Mutations in an antibody Fv directed at a bacterial HTH arsR-type domain-containing protein

The target was an HTH arsR-type domain-containing protein from bacteria, possibly a single domain of it, with the sequence: MGESSIFKVLSDPQRRDILVMLREGRMSAGEIAEKLGVSPPALSYHLRLLKGAELVTEYKEKNFVYYELNTSVLQELILWVEQFGGRKA

The starting heavy chain (HC) and light chain (LC), each numbered sequentially, were: VH: QVQLVQSGAEVQKPGASVKVSCKASGYTFTVLLINWVRQATGQGLEWMGWMILNSGKTGYAQKFQGRVTLTRNTSISTAYMELTSLRSEDTAVYYCATFLHRIFEKRTYEDYWGQGTLVTVSS VL: DIQLTQSPSSLSASVGDSVTITCRASQGNTHISAWYQQRPGKVPEVLIYAANKLQSGVPSRFSGSGSGTDFTLTISSLQPEDVATYYCQKHYLFATTFGQGTRLEIK

Predicted starting complex, target first:
Amino acid sequence: MGESSIFKVLSDPQRRDILVMLREGRMSAGEIAEKLGVSPPALSYHLRLLKGAELVTEYKEKNFVYYELNTSVLQELILWVEQFGGRKA
Amino acid sequence: QVQLVQSGAEVQKPGASVKVSCKASGYTFTVLLINWVRQATGQGLEWMGWMILNSGKTGYAQKFQGRVTLTRNTSISTAYMELTSLRSEDTAVYYCATFLHRIFEKRTYEDYWGQGTLVTVSS
Amino acid sequence: DIQLTQSPSSLSASVGDSVTITCRASQGNTHISAWYQQRPGKVPEVLIYAANKLQSGVPSRFSGSGSGTDFTLTISSLQPEDVATYYCQKHYLFATTFGQGTRLEIK
Repeated sequence: MGESSIFKVLSDPQRRDILVMLREGRMSAGEIAEKLGVSPPALSYHLRLLKGAELVTEYKEKNFVYYELNTSVLQELILWVEQFGGRKA
Repeated sequence: QVQLVQSGAEVQKPGASVKVSCKASGYTFTVLLINWVRQATGQGLEWMGWMILNSGKTGYAQKFQGRVTLTRNTSISTAYMELTSLRSEDTAVYYCATFLHRIFEKRTYEDYWGQGTLVTVSS
Repeated sequence: DIQLTQSPSSLSASVGDSVTITCRASQGNTHISAWYQQRPGKVPEVLIYAANKLQSGVPSRFSGSGSGTDFTLTISSLQPEDVATYYCQKHYLFATTFGQGTRLEIK
């Protein structure tokens, strides 16, 4: 699964849209499907990939499955970009 | 394997400044995020700010904005924290630390702390 | 800035007990929580990261749960070496906040 999978997972615009939706708080799978305008099976595929890359955290609460953004992955993406930044003393 | 070694204890008078160093070693190919955290005797942990050692970018806790300055010398892999206009309430142990969830090369949590530097502010 | 409030501030329990410490964030957010243990005279050490993941080398009697604004640390089968102060921590990107701490004693 590794680090190369993260960039591949991020290459899809619908998966990026899901991440942006989650910036304000958790969402149920149903809420995400409605906003994205996709079928539940299509969303389930995207969420599986996002979860496998640790871009989201899945948890169950009663009869609902919720997703939250994992900002630690985004922190590391920022740090990865920063290695190309200026080297000021 | 990462080690953070801090400069020795300081005694300062009110109104003075102090600069604590933190030398990092044992890392390769890793962008290093250094945090500064202080702890007065018998008190809780208080985060002061962060620095990306490689680029020099920083961010500060609101409480310390204007009094703390983070700098670095990349040739010796050293970060510095300078705190100005010292008061007796600034007496504390000051730590440099990394606490960062890594997933790119390994799935680990970086949890490395310097040994701490006691700064005493007394008249 | 996010404020973290831990409950209780201190507690006293017996070896073998199960104890729970709670941490509440002042505002809803999506960044990951961690729990730290600081034994007397030692530097802090992470126990739990990403809300519920156990750090390597930490005994399985420690567990974390929660999401959003409410998180818990549970220590099952309390041991004498668990005497420490426990801190919750949250990040928003690089900005960090610690809870005020919970001091645990063995009676």

All structures and binding effects were computational predictions, and none was measured.

Round 1 changed LC leucine 93 to methionine in CDR-L3. The leucine lay against target Ile78 and made a backbone hydrogen bond to Gln75. The predicted effect on binding was neutral, and the starting design remained the parent. Methionine kept that bond, added another to target Thr71, and packed against Thr71 and Leu74 instead of Ile78. One flexible hydrophobic side chain apparently substituted for another.

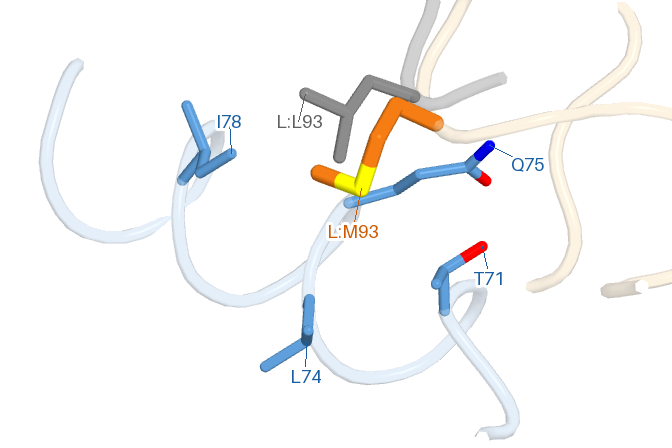
LC leucine 93 to methionine beside target Thr71, Leu74, Gln75 and Ile78, with the old side chain gray, the new one orange and target residues blue. The close-ups each come from a single predicted structure, whose polar contacts are dashed; only those that persist from model to model count as bonds in the text.

Round 2 combined HC glutamate 105 to threonine in CDR-H3 with LC isoleucine 32 to glutamate in CDR-L1. Glu105 had grazed target Glu3, and Ile32 had rested on target Asn70. The variant's modelled grip was tighter than before, and it became the parent. LC Glu32 hydrogen-bonded to the backbone and side chain of target Thr71, while HC Thr105 lightly touched target Glu76. LC His91 and Leu93 also gained hydrogen bonds to target Ser72 and Thr71, respectively. Better polar pairing and the removal of a negative charge near target glutamates could both have helped, but neither mutation was tested alone.

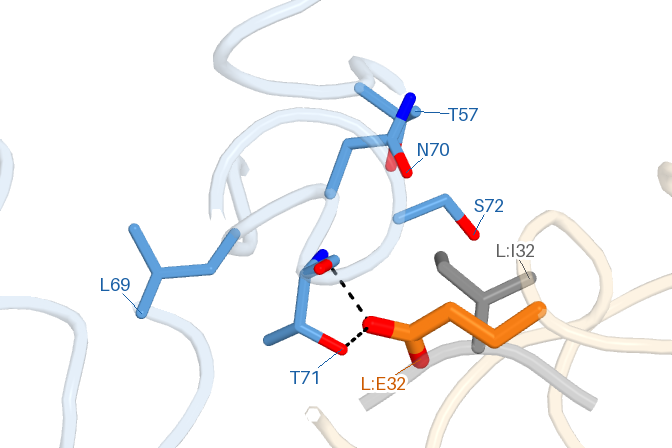
LC isoleucine 32 to glutamate, with target Thr57, Leu69, Asn70, Thr71 and Ser72.

Round 3 changed HC phenylalanine 104 to proline. This CDR-H3 residue packed against target Ile6, Glu76, Leu77 and Trp80, and its backbone hydrogen-bonded to Glu76. Per the model, the mutation probably impaired recognition severely, and it was discarded. Proline made no lasting contact, the pose shifted, and neighboring HC Ile103 lost its hold on target Val73 and Glu76. Proline has neither a large ring nor a backbone NH, so it likely forfeited both packing and hydrogen bonding.

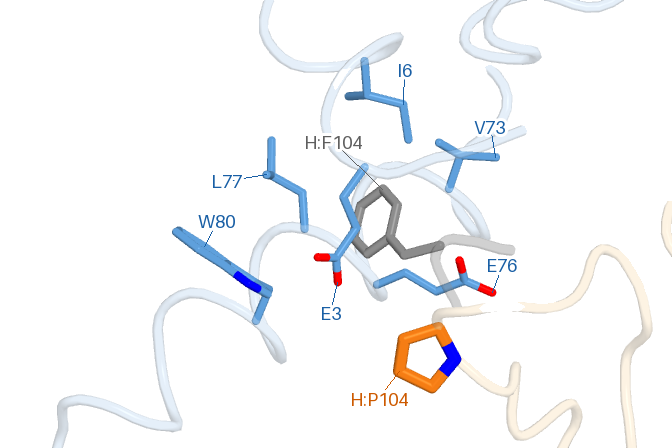
HC phenylalanine 104 to proline, with target Glu3, Ile6, Val73, Glu76, Leu77 and Trp80.

Round 4 changed LC leucine 93 to glutamine. In this parent, leucine contacted target Thr71, Leu74, Gln75 and Ile78, with backbone hydrogen bonds to Thr71 and Gln75. The variant was predicted to be a weaker binder and was dropped. Glutamine only brushed Gln75, and LC His91 and Tyr92 lost contacts too. Since methionine had been tolerated, the polar amide was probably a poor match for this largely hydrophobic patch.

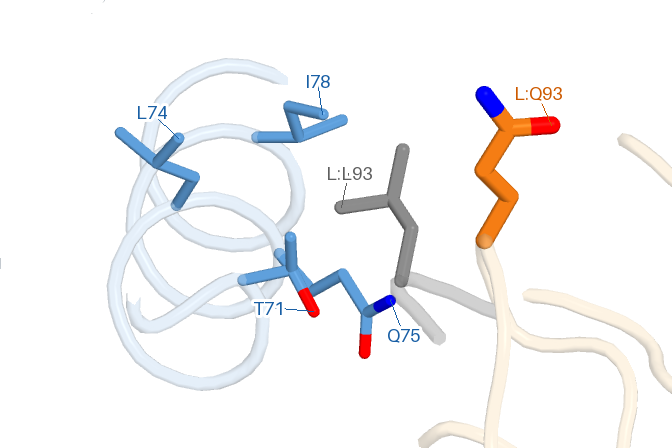
LC leucine 93 to glutamine, with target Thr71, Leu74, Gln75 and Ile78.

Round 5 changed LC phenylalanine 94 to isoleucine, replacing a CDR-L3 ring that lay across target Gln75, Ile78 and Leu79. Our model estimated that this diminished binding, so the parent was kept. Isoleucine made only glancing contact with Gln75 and Ile78. Although hydrophobic, it was probably too short to cover this face of the helix.

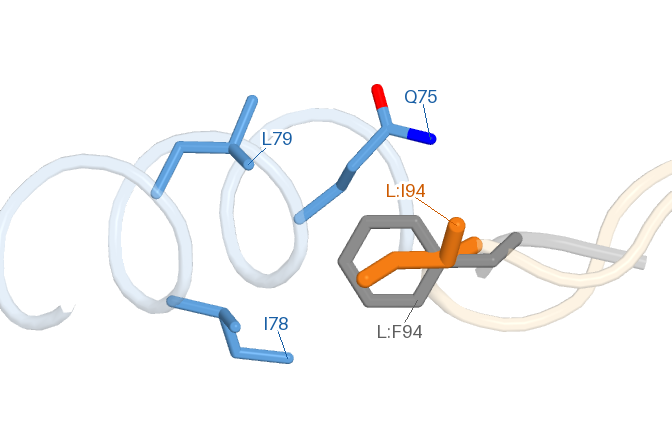
LC phenylalanine 94 to isoleucine, with target Gln75, Ile78 and Leu79.

Round 6 examined HC phenylalanine 104 to glycine together with LC histidine 91 to tyrosine in CDR-L3. Phe104 occupied the target patch around Ile6, Leu77 and Trp80, and His91 hydrogen-bonded to target Ser72. Predicted binding was diminished by the pair, which was not retained. Glycine had no stable contact, tyrosine merely skimmed target Thr71 and Ser72, and HC Leu100 and Arg102 lost packing. The missing phenyl ring or the lost histidine bond could each have contributed.

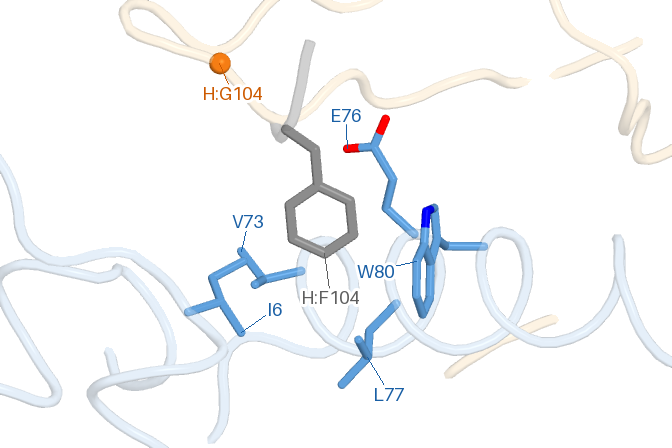
HC phenylalanine 104 to glycine, with target Ile6, Val73, Glu76, Leu77 and Trp80.

Round 7 paired HC leucine 33 to isoleucine in CDR-H1 with LC phenylalanine 94 to tyrosine. Both original residues touched target Leu79, and Phe94 also covered Gln75 and Ile78. The computed effect on binding was strongly detrimental, and the parent stood. HC Ile33 no longer reached the target. LC Tyr94 packed against Gln75 and Leu79 and made a backbone hydrogen bond to Gln75, but lost Ile78. Packing here appeared sensitive to small changes in shape, although the two effects could not be separated.

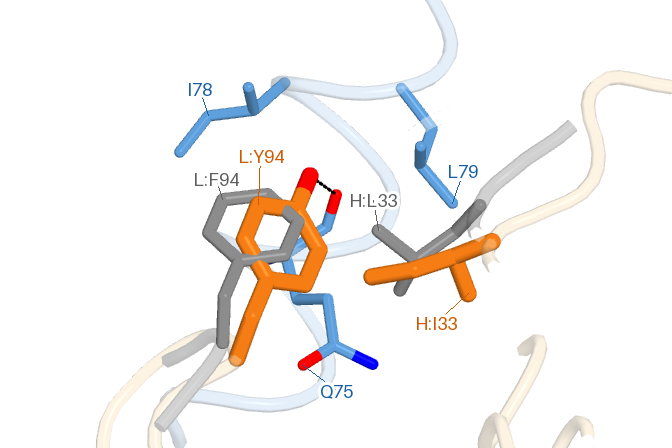
LC phenylalanine 94 to tyrosine and HC leucine 33 to isoleucine, with target Gln75, Ile78 and Leu79.

Round 8 combined HC phenylalanine 104 to leucine with LC leucine 93 to tryptophan. Phe104 contacted target Ile6, Glu76, Leu77 and Trp80, and Leu93 contacted target Thr71, Leu74, Gln75 and Ile78. The predicted grip was looser than before, and the variant was set aside. HC Leu104 preserved the contacts except for Trp80. LC Trp93 reached target Leu69 but gave up Gln75, and LC His91 lost its bond to target Ser72. Leucine may have been too small for one site, or tryptophan too bulky for the other.

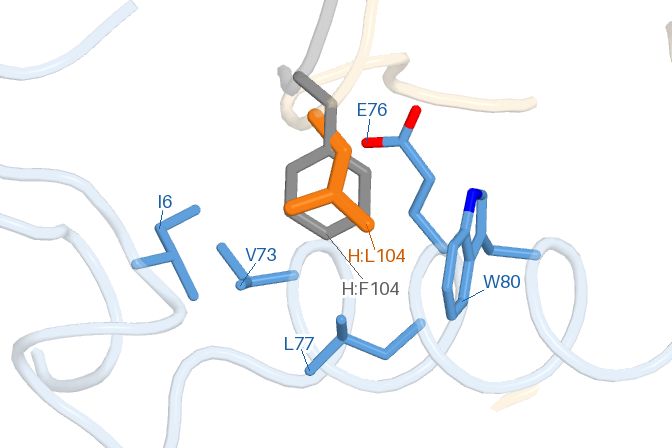
HC phenylalanine 104 to leucine, with target Ile6, Val73, Glu76, Leu77 and Trp80.

Round 9 changed LC histidine 31 to lysine in CDR-L1, where histidine rested on target Thr57. Per the model, this probably enhanced recognition, and the variant became the parent. Lysine touched target Thr57, Asn70 and Ser72 only lightly, while HC Thr105 gained packing against target Glu76 and LC His91 against Ser72. The lysine's own contacts did not explain the gain, though its flexibility may have let other residues settle closer.

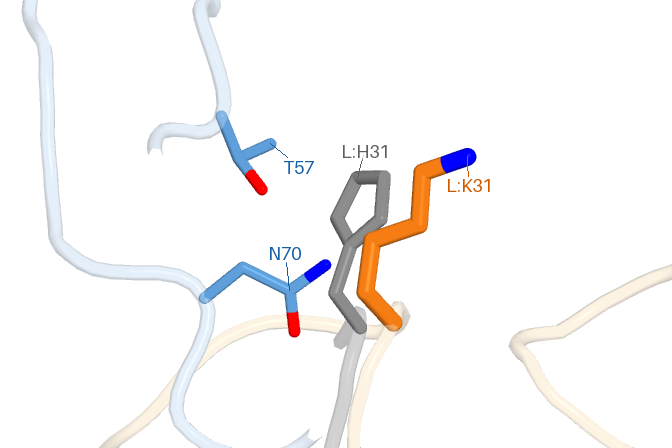
LC histidine 31 to lysine, with target Thr57 and Asn70.

Round 10 changed HC leucine 100 to valine and HC isoleucine 103 to valine, both in CDR-H3. Leu100 lay against target Gln75 and Leu79. Ile103 contacted target Glu54, Ser72 and Val73, with a backbone hydrogen bond to Glu76. The variant was predicted to be a stronger binder than the parent and replaced it. The valines gave up Gln75 and Ser72 but kept the rest. Smaller side chains may have seated the loop more comfortably, but the contacts did not show why, or which mutation mattered.

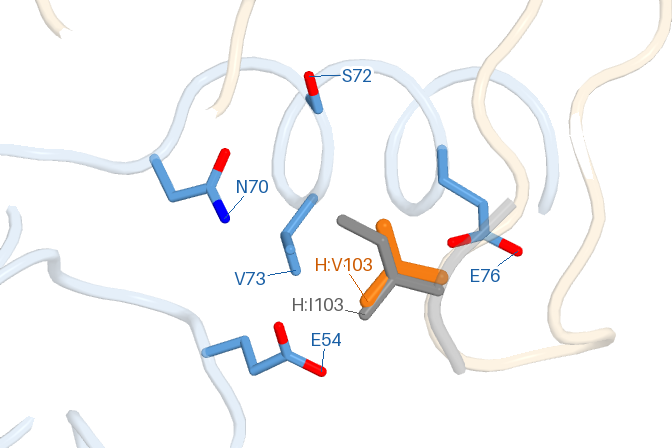
HC isoleucine 103 to valine, with target Glu54, Asn70, Ser72, Val73 and Glu76.

Round 11 changed HC serine 55 to alanine, removing a CDR-H2 hydroxyl that hydrogen-bonded to target Glu82. Our model estimated that binding was essentially unchanged, and serine was kept. Alanine packed against Glu82, and HC Asn54 gained a bond to the backbone of target Gln83. The serine bond seemed dispensable, perhaps because HC Lys57 also engaged Glu82.

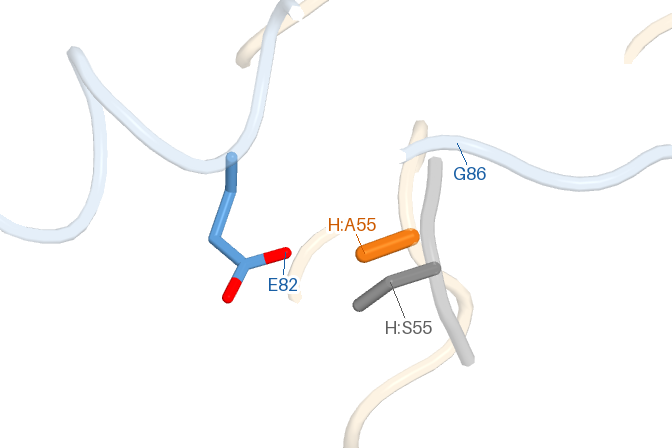
HC serine 55 to alanine, with target Glu82 and Gly86.

Round 12 examined HC phenylalanine 29 to tyrosine, at a CDR-H1 position with no persistent target contact. Predicted binding was largely unaffected, and the mutation was not adopted. Tyrosine grazed target Gln83, and the salt bridge from HC Arg107 to target Glu54 disappeared. The added hydroxyl was probably too peripheral to matter.

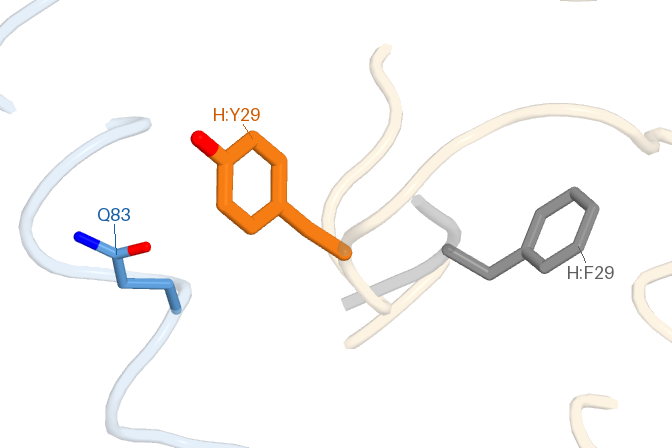
HC phenylalanine 29 to tyrosine, with target Gln83.

Round 13 combined HC phenylalanine 29 to tyrosine with LC threonine 30 to isoleucine in CDR-L1. Neither original residue consistently touched the target in this parent. The modelled effect on binding was neutral, and neither mutation was kept. HC Tyr29 again brushed target Gln83, and LC Ile30 found no partner, so its added hydrophobic surface presumably went unused.

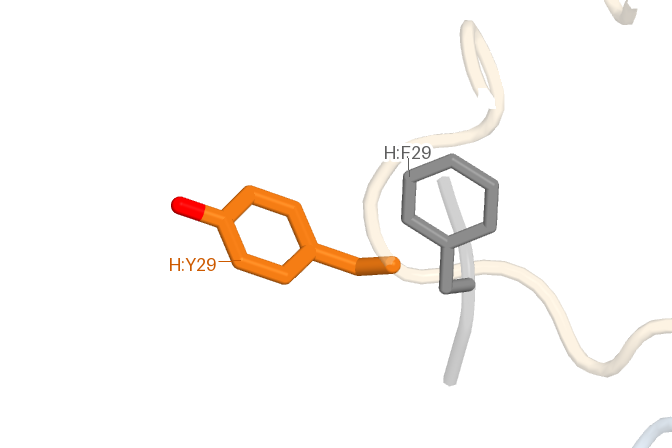
HC phenylalanine 29 to tyrosine, with the old binder laid onto the new pose and no target residue near enough to draw.

Round 14 changed HC histidine 101 to proline in CDR-H3. The histidine made only faint contact with target Ser72 and Glu76. The computed grip was much looser than before, and the mutation was rejected. Proline packed against Ser72, and LC Lys53 gained a salt bridge to target Glu54, so the contacts did not account for the loss. Proline's rigid backbone may have strained the loop that presented HC Val103 and Phe104.

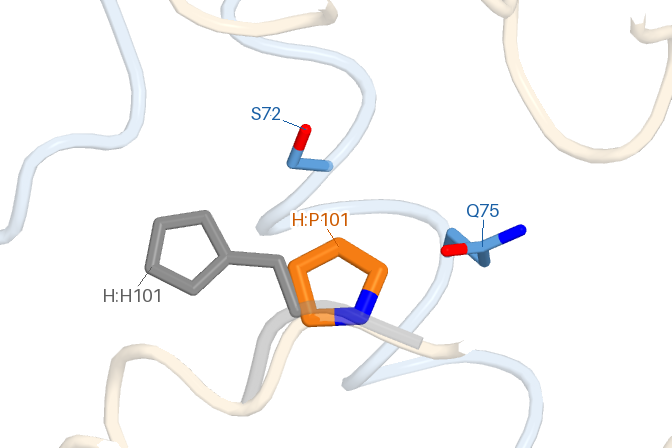
HC histidine 101 to proline, with target Ser72 and Gln75.

Round 15 paired LC threonine 30 to isoleucine with LC serine 33 to threonine, both CDR-L1 positions without regular target contact. Per the model, the pair probably left recognition intact, and the parent was unchanged. Neither new side chain engaged the target, which likely explained the tolerance.

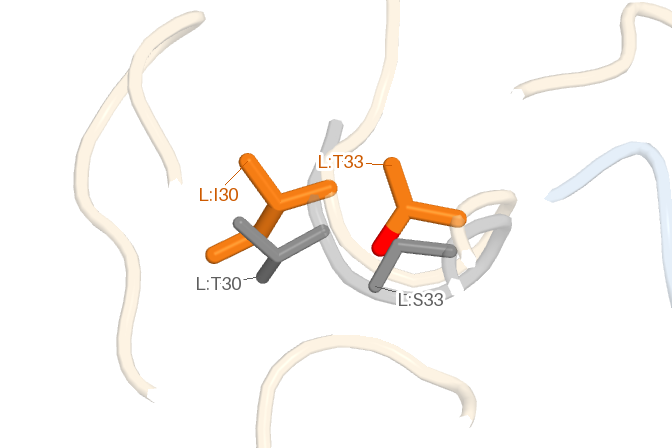
LC threonine 30 to isoleucine and LC serine 33 to threonine, with no target residue near enough to draw.

Round 16 combined HC phenylalanine 29 to tyrosine with LC serine 33 to threonine, again replacing residues that stood clear of the target. The variant was predicted to bind about as well as the parent and was not carried forward. Both new residues stayed out of steady contact, and added packing of LC Lys31 against target Asn70 apparently counted for little.

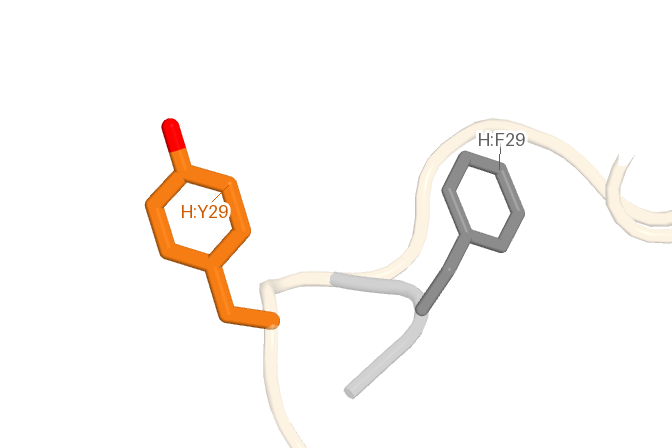
HC phenylalanine 29 to tyrosine, with the old binder overlaid on the new pose and no target residue within drawing range.

The best design overall came from round 10 and carried HC Val100, Val103 and Thr105 with LC Lys31 and Glu32. It was predicted to bind far better than the starting design, with moderate confidence in the modelled interface. Its sequences were: VH: QVQLVQSGAEVQKPGASVKVSCKASGYTFTVLLINWVRQATGQGLEWMGWMILNSGKTGYAQKFQGRVTLTRNTSISTAYMELTSLRSEDTAVYYCATFVHRVFTKRTYEDYWGQGTLVTVSS VL: DIQLTQSPSSLSASVGDSVTITCRASQGNTKESAWYQQRPGKVPEVLIYAANKLQSGVPSRFSGSGSGTDFTLTISSLQPEDVATYYCQKHYLFATTFGQGTRLEIK

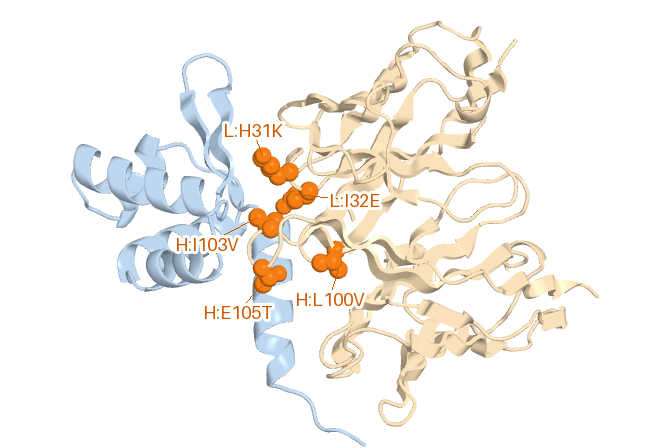
The whole final complex, with the target pale blue, the binder pale orange and side chains that differ from the start as orange spheres.

The predictions favored a binder that covered the target helix from Thr71 to Gln83 with closely fitted hydrophobic side chains. These were phenylalanine at HC 104 against target Ile6 and Leu77, leucine or methionine at LC 93 near target Leu74, and phenylalanine at LC 94 over target Ile78 and Leu79. HC Leu33 and compact valines at HC 100 and 103 completed the packing. Polar partners lined the edges: LC Glu32 and His91 met target Thr71 and Ser72, HC Thr105 and the CDR-H3 backbone met target Glu76, and HC Lys57 met target Glu82. Lysine was preferred to histidine at LC 31.

The predictions disfavored proline at HC 101 or 104, glutamine at LC 93 and isoleucine at LC 94, and no variant that replaced HC Phe104 matched its parent. The mutations tried at HC 29 and 55 and LC 30 and 33 offered no predicted advantage.